The starting design was a 67-residue minibinder modelled against a DUF899 domain-containing protein.

Target sequence: MTASTGNATQAKQSFMRTPPVVSPRDWEAARQRLLVNEKAHTRARDALAAERRRMPWMAVDTAYTFLGPAGKLSLLDLFDGRRQLIVYRAFFEPGVYGWPEHACRGCSMVADQVAHVAHLNARDTTLVFLSRAPQPDIARLKQSMGWHMPWFTITDSFDADFGVHEWHGTNVFYRDGDRVYRTYFLNNRGDEQMGGTWNYLDITPLGRQETWEDSPEGYPQTPTYKWWNWHDSYVADAAPDRKWVEISDAGEAAFRKESAAKSGKPDAAPPAACVHCRDD

Starting design: MIKLVIIVYDKEEKKYFLKLPDGKVYSFKYLYQVYAFLKRKGVKKAMNLDIEFSDEAITFYVLIKYD

Structure prediction before any mutation:
Amino acid sequence: MTASTGNATQAKQSFMRTPPVVSPRDWEAARQRLLVNEKAHTRARDALAAERRRMPWMAVDTAYTFLGPAGKLSLLDLFDGRRQLIVYRAFFEPGVYGWPEHACRGCSMVADQVAHVAHLNARDTTLVFLSRAPQPDIARLKQSMGWHMPWFTITDSFDADFGVHEWHGTNVFYRDGDRVYRTYFLNNRGDEQMGGTWNYLDITPLGRQETWEDSPEGYPQTPTYKWWNWHDSYVADAAPDRKWVEISDAGEAAFRKESAAKSGKPDAAPPAACVHCRDD
Amino acid sequence: MIKLVIIVYDKEEKKYFLKLPDGKVYSFKYLYQVYAFLKRKGVKKAMNLDIEFSDEAITFYVLIKYD
């Protein structure tokens, strides 16, 4: 093999096509050209925020009940005396991926990226998390993960009524006395705009290192979302979902309560979308 | 003692379908109901192996243990 040395050299050289190294003057010139585009983006972002502030409002029935550490709360109570409320529905309840020790990985990354809420509170804004998990489980999760935001238990159809069927999503509300209005909703990749981790990675040379990114040839990329993990699980090299977890009695209690009122019954017929249900 | 169950959330039907090792399928409105049902069946512990996302469904592969 006459190209053996050339092949090894070529393989090493082709791992990443990094940009040229230039003089400080040339670097500054390139930086200033990029800054023009960054300033345009800032103006566009400000314009979009102005558009969001002019979204129409939808009146909201306030007859929802939540559970906190001290007992029952109304939707108005969630505002904690402020006029603006941001609600993040986080997926944490019996049977969720990682229960009871962890919430959904994506929701956990969102929780990790919540800045100190005092800054929001200073601008007449309350941020709360909502889940269907019992309060003792939420309190334990918050303690083990170092989270401090208010986090309450949904007892009714609140999440579904506002576009979130168990998973995650962000709703924004405004109160005028006892009247409540829904002013905004987002989920999916829209949630990323509030995430400091993603914003920090977006300014690095390698970026988020995900296959959807437009990156130079040879830059590392892994499948989207596959690297996401609980913050306490990166170092252990353990598969975060490979733990035996006791099935919570709180989930059984919720099942009995819902069965007494109105319940989902076992059904024998699988849906067409359930590929693994039909063949066996 | 260790068995595999498959839980599928159908995004169109907005329901969870649980397939037990014996092939029987049950449906539920909420995921917590699936685990409450498993507990009533004598399951003590569960371990999430993997989760698959598609446009139509979310599939959980779960190992279960009886006491």

The binder's fourth strand ran alongside the target's Arg242 to Ile247, with backbone hydrogen bonds from binder Lys44 and Ala46 to target Ile247 and Val245. Its helix lay against target Gly95, Ile247, Ala254 and Phe255, while other hydrophobic side chains gathered at target Trp167 and Trp244. All structures came from computer models, and every effect on binding was predicted from those models rather than measured.

The first mutant changed lysine 39 to arginine and phenylalanine 60 to isoleucine, which was predicted to lower binding. In the binder's helix, Lys39 had rested on target Ile247 and formed a salt bridge with Asp249, while Phe60, on the fifth strand, had met target Trp167. The mutant could not be placed reliably. Arginine keeps the charge and isoleucine stays hydrophobic, so shape may have mattered, but neither mutation could be blamed alone.

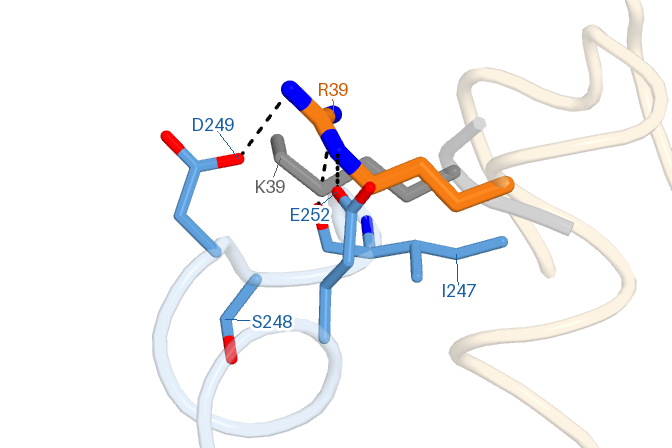
Lysine 39 to arginine near target Ile247, Asp249 and Glu252, with the old side chain gray, the new one orange and target residues blue. Dashes in these pictures mark polar contacts in a single prediction; only those that persist from model to model count as bonds in the text.

Scoring of asparagine 48 to arginine placed it below the baseline, the best design so far. Asn48, on the binder's fourth strand, had leaned against target Tyr97. The mutant's placement was uncertain, though a long, charged side chain may have been hard to accommodate beside that loop.

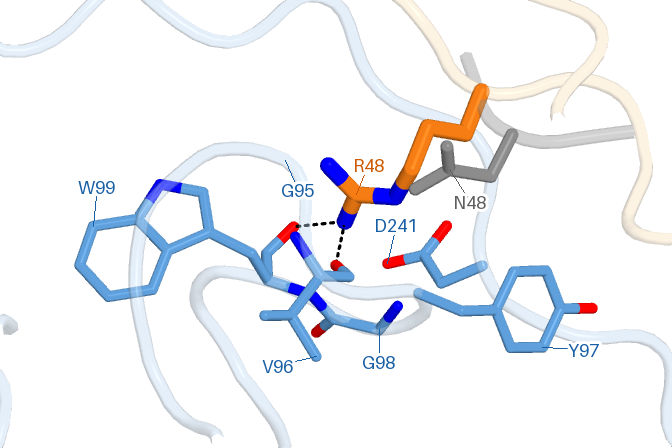
Asparagine 48 to arginine beside the target's Gly95 to Trp99.

For the leucine 49 to glutamate mutant, predicted binding deteriorated. Leu49, on the same strand, had lain against target Arg242. An acid might seem a natural partner for arginine, but the model found no dependable arrangement to support such a pairing.

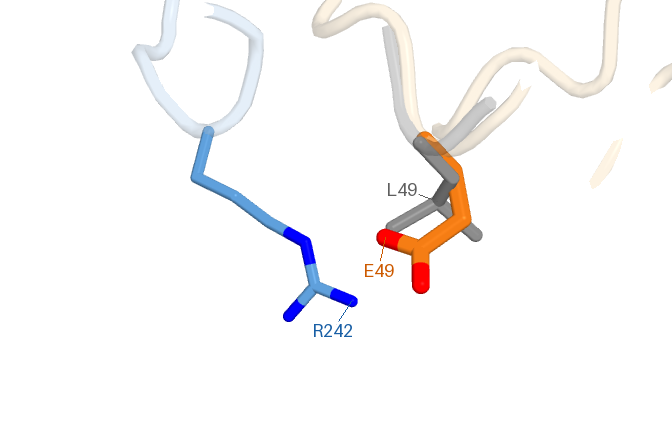
Leucine 49 to glutamate near target Arg242, laid onto the earlier design's pose.

With alanine 46 changed to asparagine, the complex was expected to be less stable. Ala46 had bonded to target Val245 through its backbone, and the mutant had no well-defined position. Asparagine is often a poor fit for strands and might have disturbed this pairing.

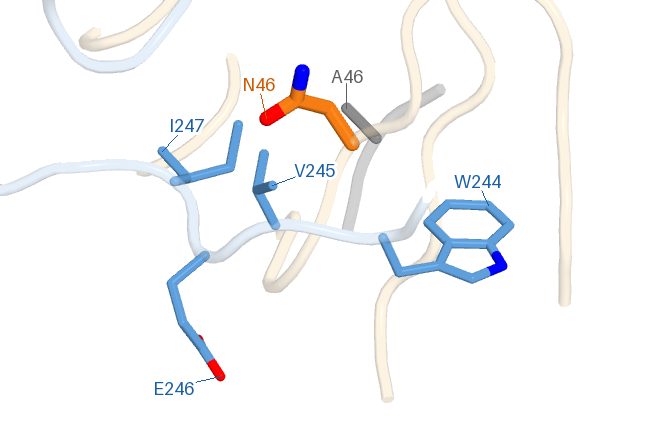
Asparagine in place of alanine 46, beside the target's Trp244 to Ile247.

When glutamate 52 was changed to lysine, binding was expected to decrease. This fourth-strand residue had made no consistent contact with the target, and the mutant docked ambiguously, so the contacts did not explain the loss.

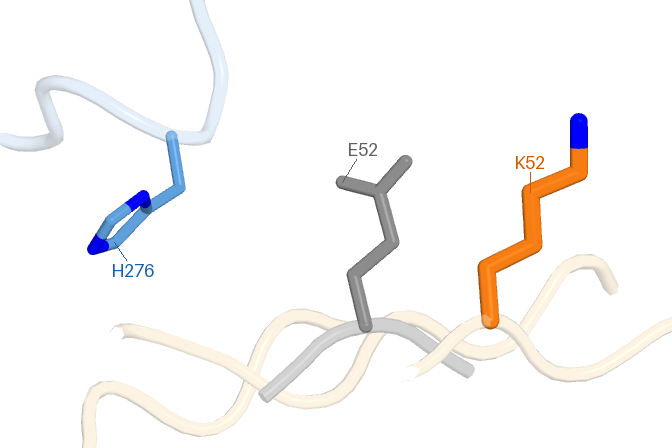
Glutamate 52 to lysine, shown with target His276.

Introducing arginine 40 to phenylalanine lowered predicted binding. From the binder's helix, Arg40 had only grazed target Glu252. No trustworthy placement emerged, but removing a positive charge near that acid may have been unfavorable.

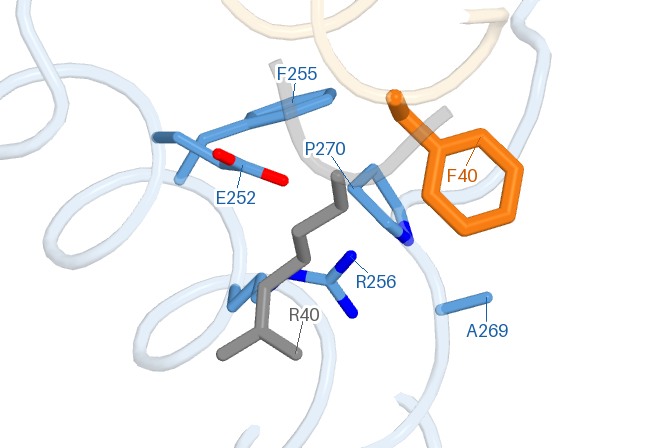
Arginine 40 to phenylalanine near target Glu252, Phe255 and Arg256.

The mutant combining tyrosine 32 to glutamate with methionine 47 to asparagine scored below the baseline. Tyr32 in the helix had covered target Ala254 and Phe255, and Met47 in the fourth strand had stretched along target Arg242, Lys243 and Trp244. The model could not settle on a position for the mutant. Both mutations traded nonpolar surface for a smaller polar group, and either could have been responsible.

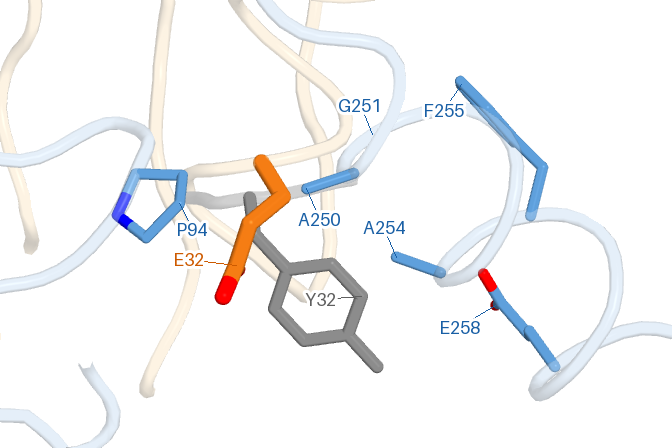
Tyrosine 32 to glutamate near target Ala254, Phe255 and Glu258.

For lysine 45 to aspartate, modelled binding worsened. Lys45 had extended from the fourth strand across target Trp244, Val245 and Glu246. The mutant's position was unresolved, but aspartate would plausibly offer less surface and put a negative charge near Glu246.

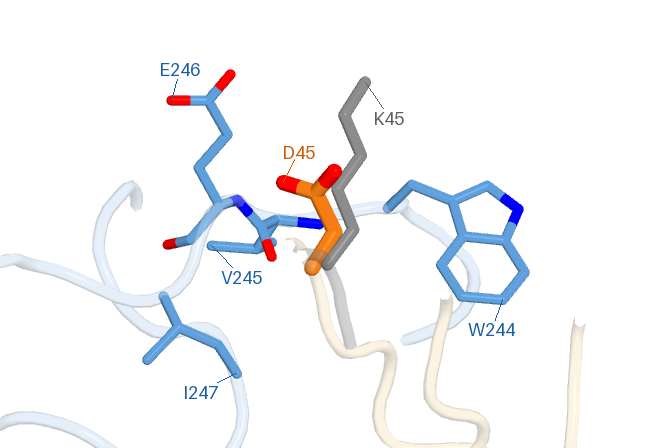
Lysine 45 to aspartate beside the target's Trp244 to Ile247, laid onto the earlier design's pose.

With lysine 24 changed to leucine and asparagine 48 to glutamine, the complex was predicted to be more stable, and this mutant became the baseline. On the third strand, Lys24 had lacked a regular partner, whereas Leu24 met target Cys277. Gln48 kept the contact with target Tyr97 and added hydrogen bonds to the backbone of Gly95, Val96 and Gly98. Glutamine is one methylene longer than asparagine, which perhaps let its neutral amide reach the loop.

The binder also shifted, its Arg40 gaining a salt bridge with target Glu252 and its Tyr30 no longer resting on Glu258. The contributions of the two mutations could not be separated.

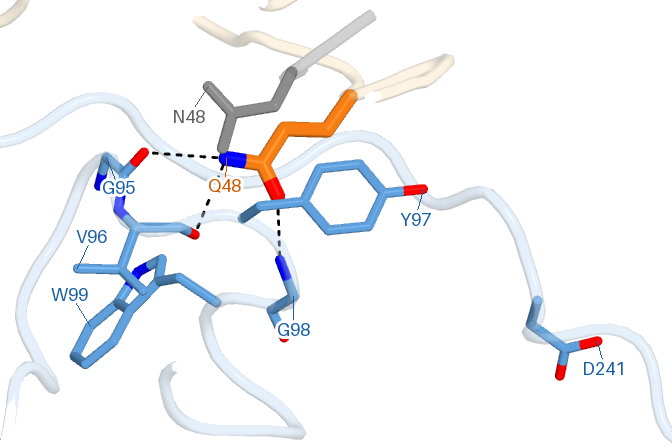
Asparagine 48 to glutamine beside the target's Gly95 to Trp99.

Once valine 25 was changed to histidine, binding was expected to fall relative to this new baseline. Val25, on the third strand, had made backbone hydrogen bonds with target Val275 and His276 and nestled against the latter. His25 merely brushed Cys274, Val275 and Cys277. Valine favors strand geometry, and the larger polar ring probably upset the pairing.

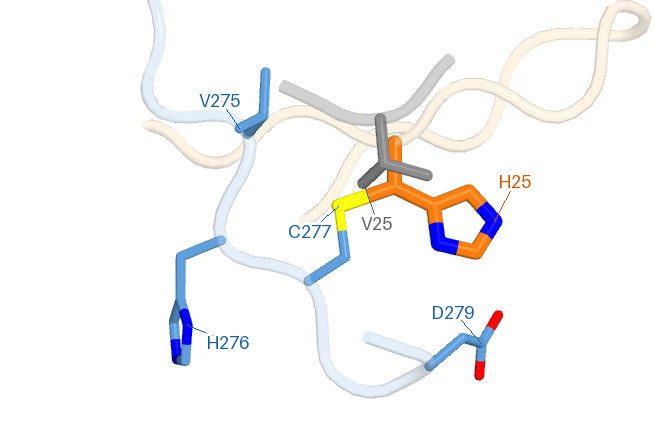
Valine 25 to histidine near target Val275, His276 and Cys277.

Introducing tyrosine 30 to tryptophan weakened predicted binding. In the loop before the binder's helix, Tyr30 had hydrogen-bonded to target His165 and Glu258 while lying against His165 and Glu166. Trp30 kept that packing and reached Phe255, but made neither bond. Binder Gln48 also lost its bonds to the target backbone. Those losses apparently outweighed new contacts from binder Asp50 to target Lys226 and from binder Phe53 to target Tyr225.

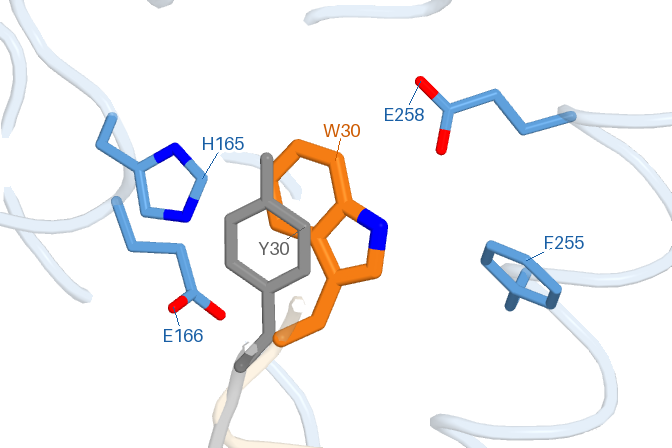
Tyrosine 30 to tryptophan among target His165, Glu166, Phe255 and Glu258.

Leucine 49 to glutamate, tried on the current baseline, scored below it. Leucine and glutamate both made a backbone hydrogen bond to target Arg242, and no salt bridge appeared. The acid gained no visible partner, but the unchanged contacts left the decline unexplained.

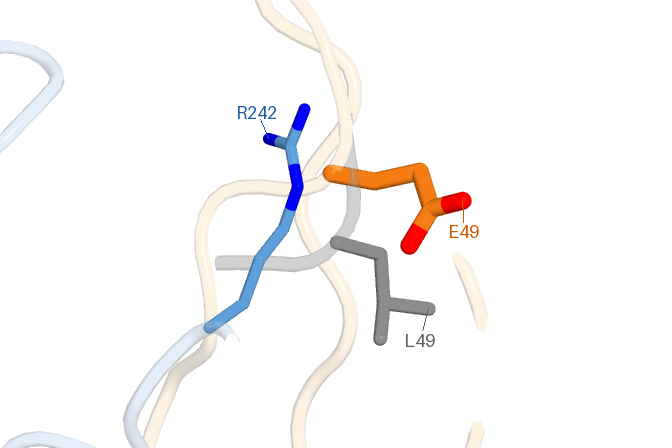
Leucine 49 to glutamate beside target Arg242.

For the tyrosine 30 to arginine mutant, predicted binding improved, and it became the baseline. Arg30 gave up tyrosine's hydrogen bond to target Glu258 but formed salt bridges with Asp159 and Glu166, and both leaned on His165 and bonded to its backbone. Binder Tyr9 also came against target Trp167. Although the target's Arg89 and Arg132 were close by, attraction to the acids seemed to outweigh their repulsion.

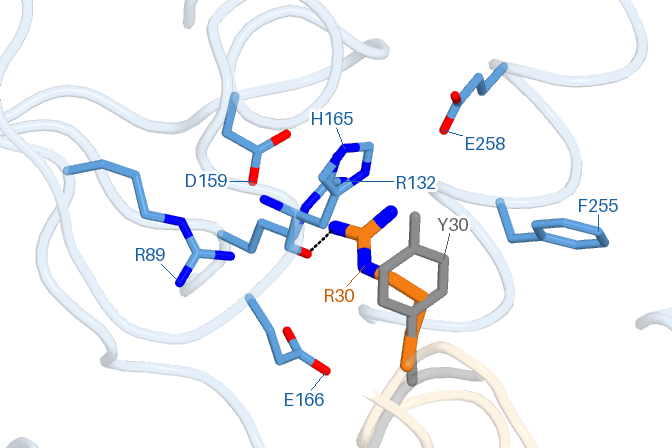
Tyrosine 30 to arginine among target Arg89, Arg132, Asp159, His165 and Glu166.

With arginine 30 changed to glutamate, the complex was expected to be far less stable. The model no longer placed the binder with any certainty. Reversing the charge would turn the salt bridges with target Asp159 and Glu166 into repulsions, suggesting that these acids mattered more here than the neighboring arginines.

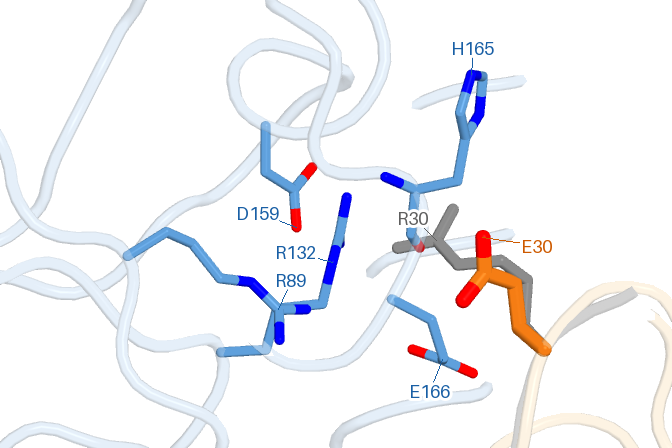
Arginine 30 to glutamate near target Arg89, Arg132, Asp159 and Glu166, laid onto the earlier design's pose.

When alanine 46 was changed to leucine and phenylalanine 60 to tyrosine, binding was expected to drop sharply. Leu46 kept the backbone bond to target Val245 and added contact with Ile247, while Tyr60 left Trp167 and scarcely reached Phe91 and Tyr97. The binder moved, its Tyr35 losing target Ile247 and its Lys39 no longer resting on Asp249, although its Tyr32 and Gln33 gained contacts on the target's helix. Leucine may have crowded the binder's helix, or the added hydroxyl may have suited the Trp167 patch poorly; the mutant could not distinguish these explanations.

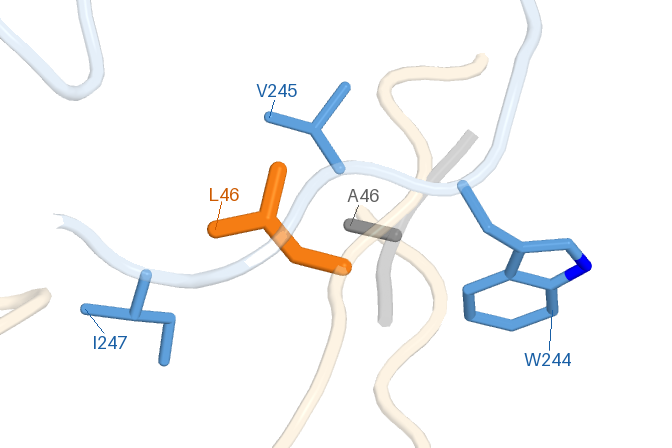
Alanine 46 to leucine near target Trp244, Val245 and Ile247.

Introducing alanine 36 to tyrosine left predicted binding about the same, so the baseline was retained. In the helix, Ala36 had touched target Glu252, and the ring extended that contact to Phe255. Binder Arg30 and Tyr32 gained polar contacts with target Glu258, while binder Arg40 lost its salt bridge with Glu252 but also escaped the like charge of Arg256. Gains and losses appeared to cancel.

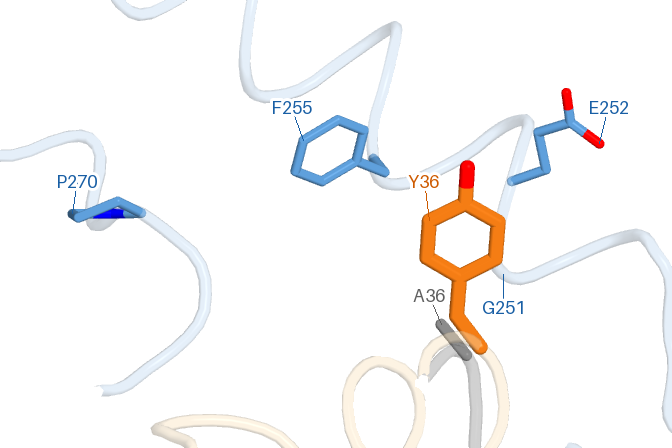
Alanine 36 to tyrosine near target Gly251, Glu252 and Phe255.

Scoring of phenylalanine 28 to leucine placed it above the baseline, and it was kept. Phe28, on the third strand, had made no lasting target contact, whereas Leu28 settled against target Phe255. The smaller, more flexible side chain probably fitted that aromatic surface more readily.

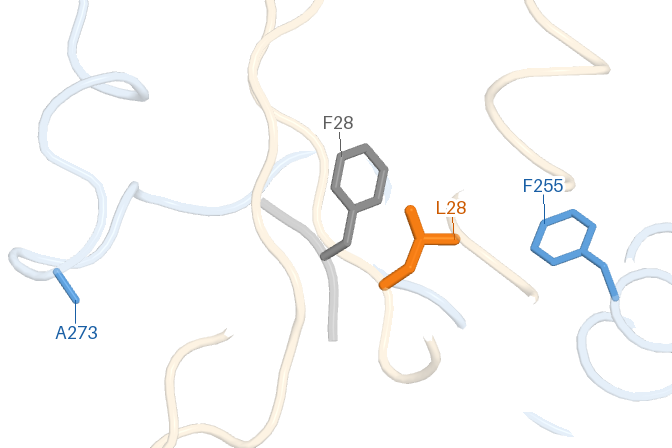
Phenylalanine 28 to leucine near target Phe255 and Ala273.

This mutant was the best overall, predicted to bind far better than the starting design and modelled with a confident interface. It carried lysine 24 to leucine, phenylalanine 28 to leucine, tyrosine 30 to arginine and asparagine 48 to glutamine.

Final design: MIKLVIIVYDKEEKKYFLKLPDGLVYSLKRLYQVYAFLKRKGVKKAMQLDIEFSDEAITFYVLIKYD

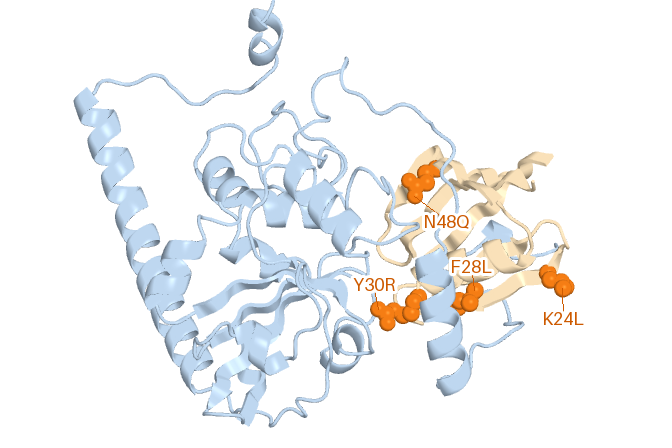
The final complex, with the target pale blue, the binder pale orange and side chains that differ from the start as orange spheres.

Against this target, the predictions favored a binder that kept its strand paired with target Val245 and Ile247, with small Ala46 flanked by the long side chains of Lys45 and Met47 over target Trp244. They favored a positive charge at binder position 30 for target Asp159 and Glu166, with Lys39 and Arg40 answering Asp249 and Glu252. Leucine at 28 suited target Phe255, and valine at 25 suited the stretch around Cys277. Glutamine at 48 offered an amide to the target's Gly95 to Gly98 loop, although it was only tested alongside Leu24, whose own contact did not persist in the final model.

The predictions disfavored acids at binder positions 30, 45 and 49, tryptophan at 30, histidine at 25, phenylalanine at 40, asparagine at 46, arginine at 48 and lysine at 52. They also favored keeping Tyr32 on the target's helix and Phe60 on target Trp167, though that evidence came only from double mutants. Extra bulk brought no predicted advantage by itself; the favored side chains matched the charge and shape of the local surface while preserving the bonds around them.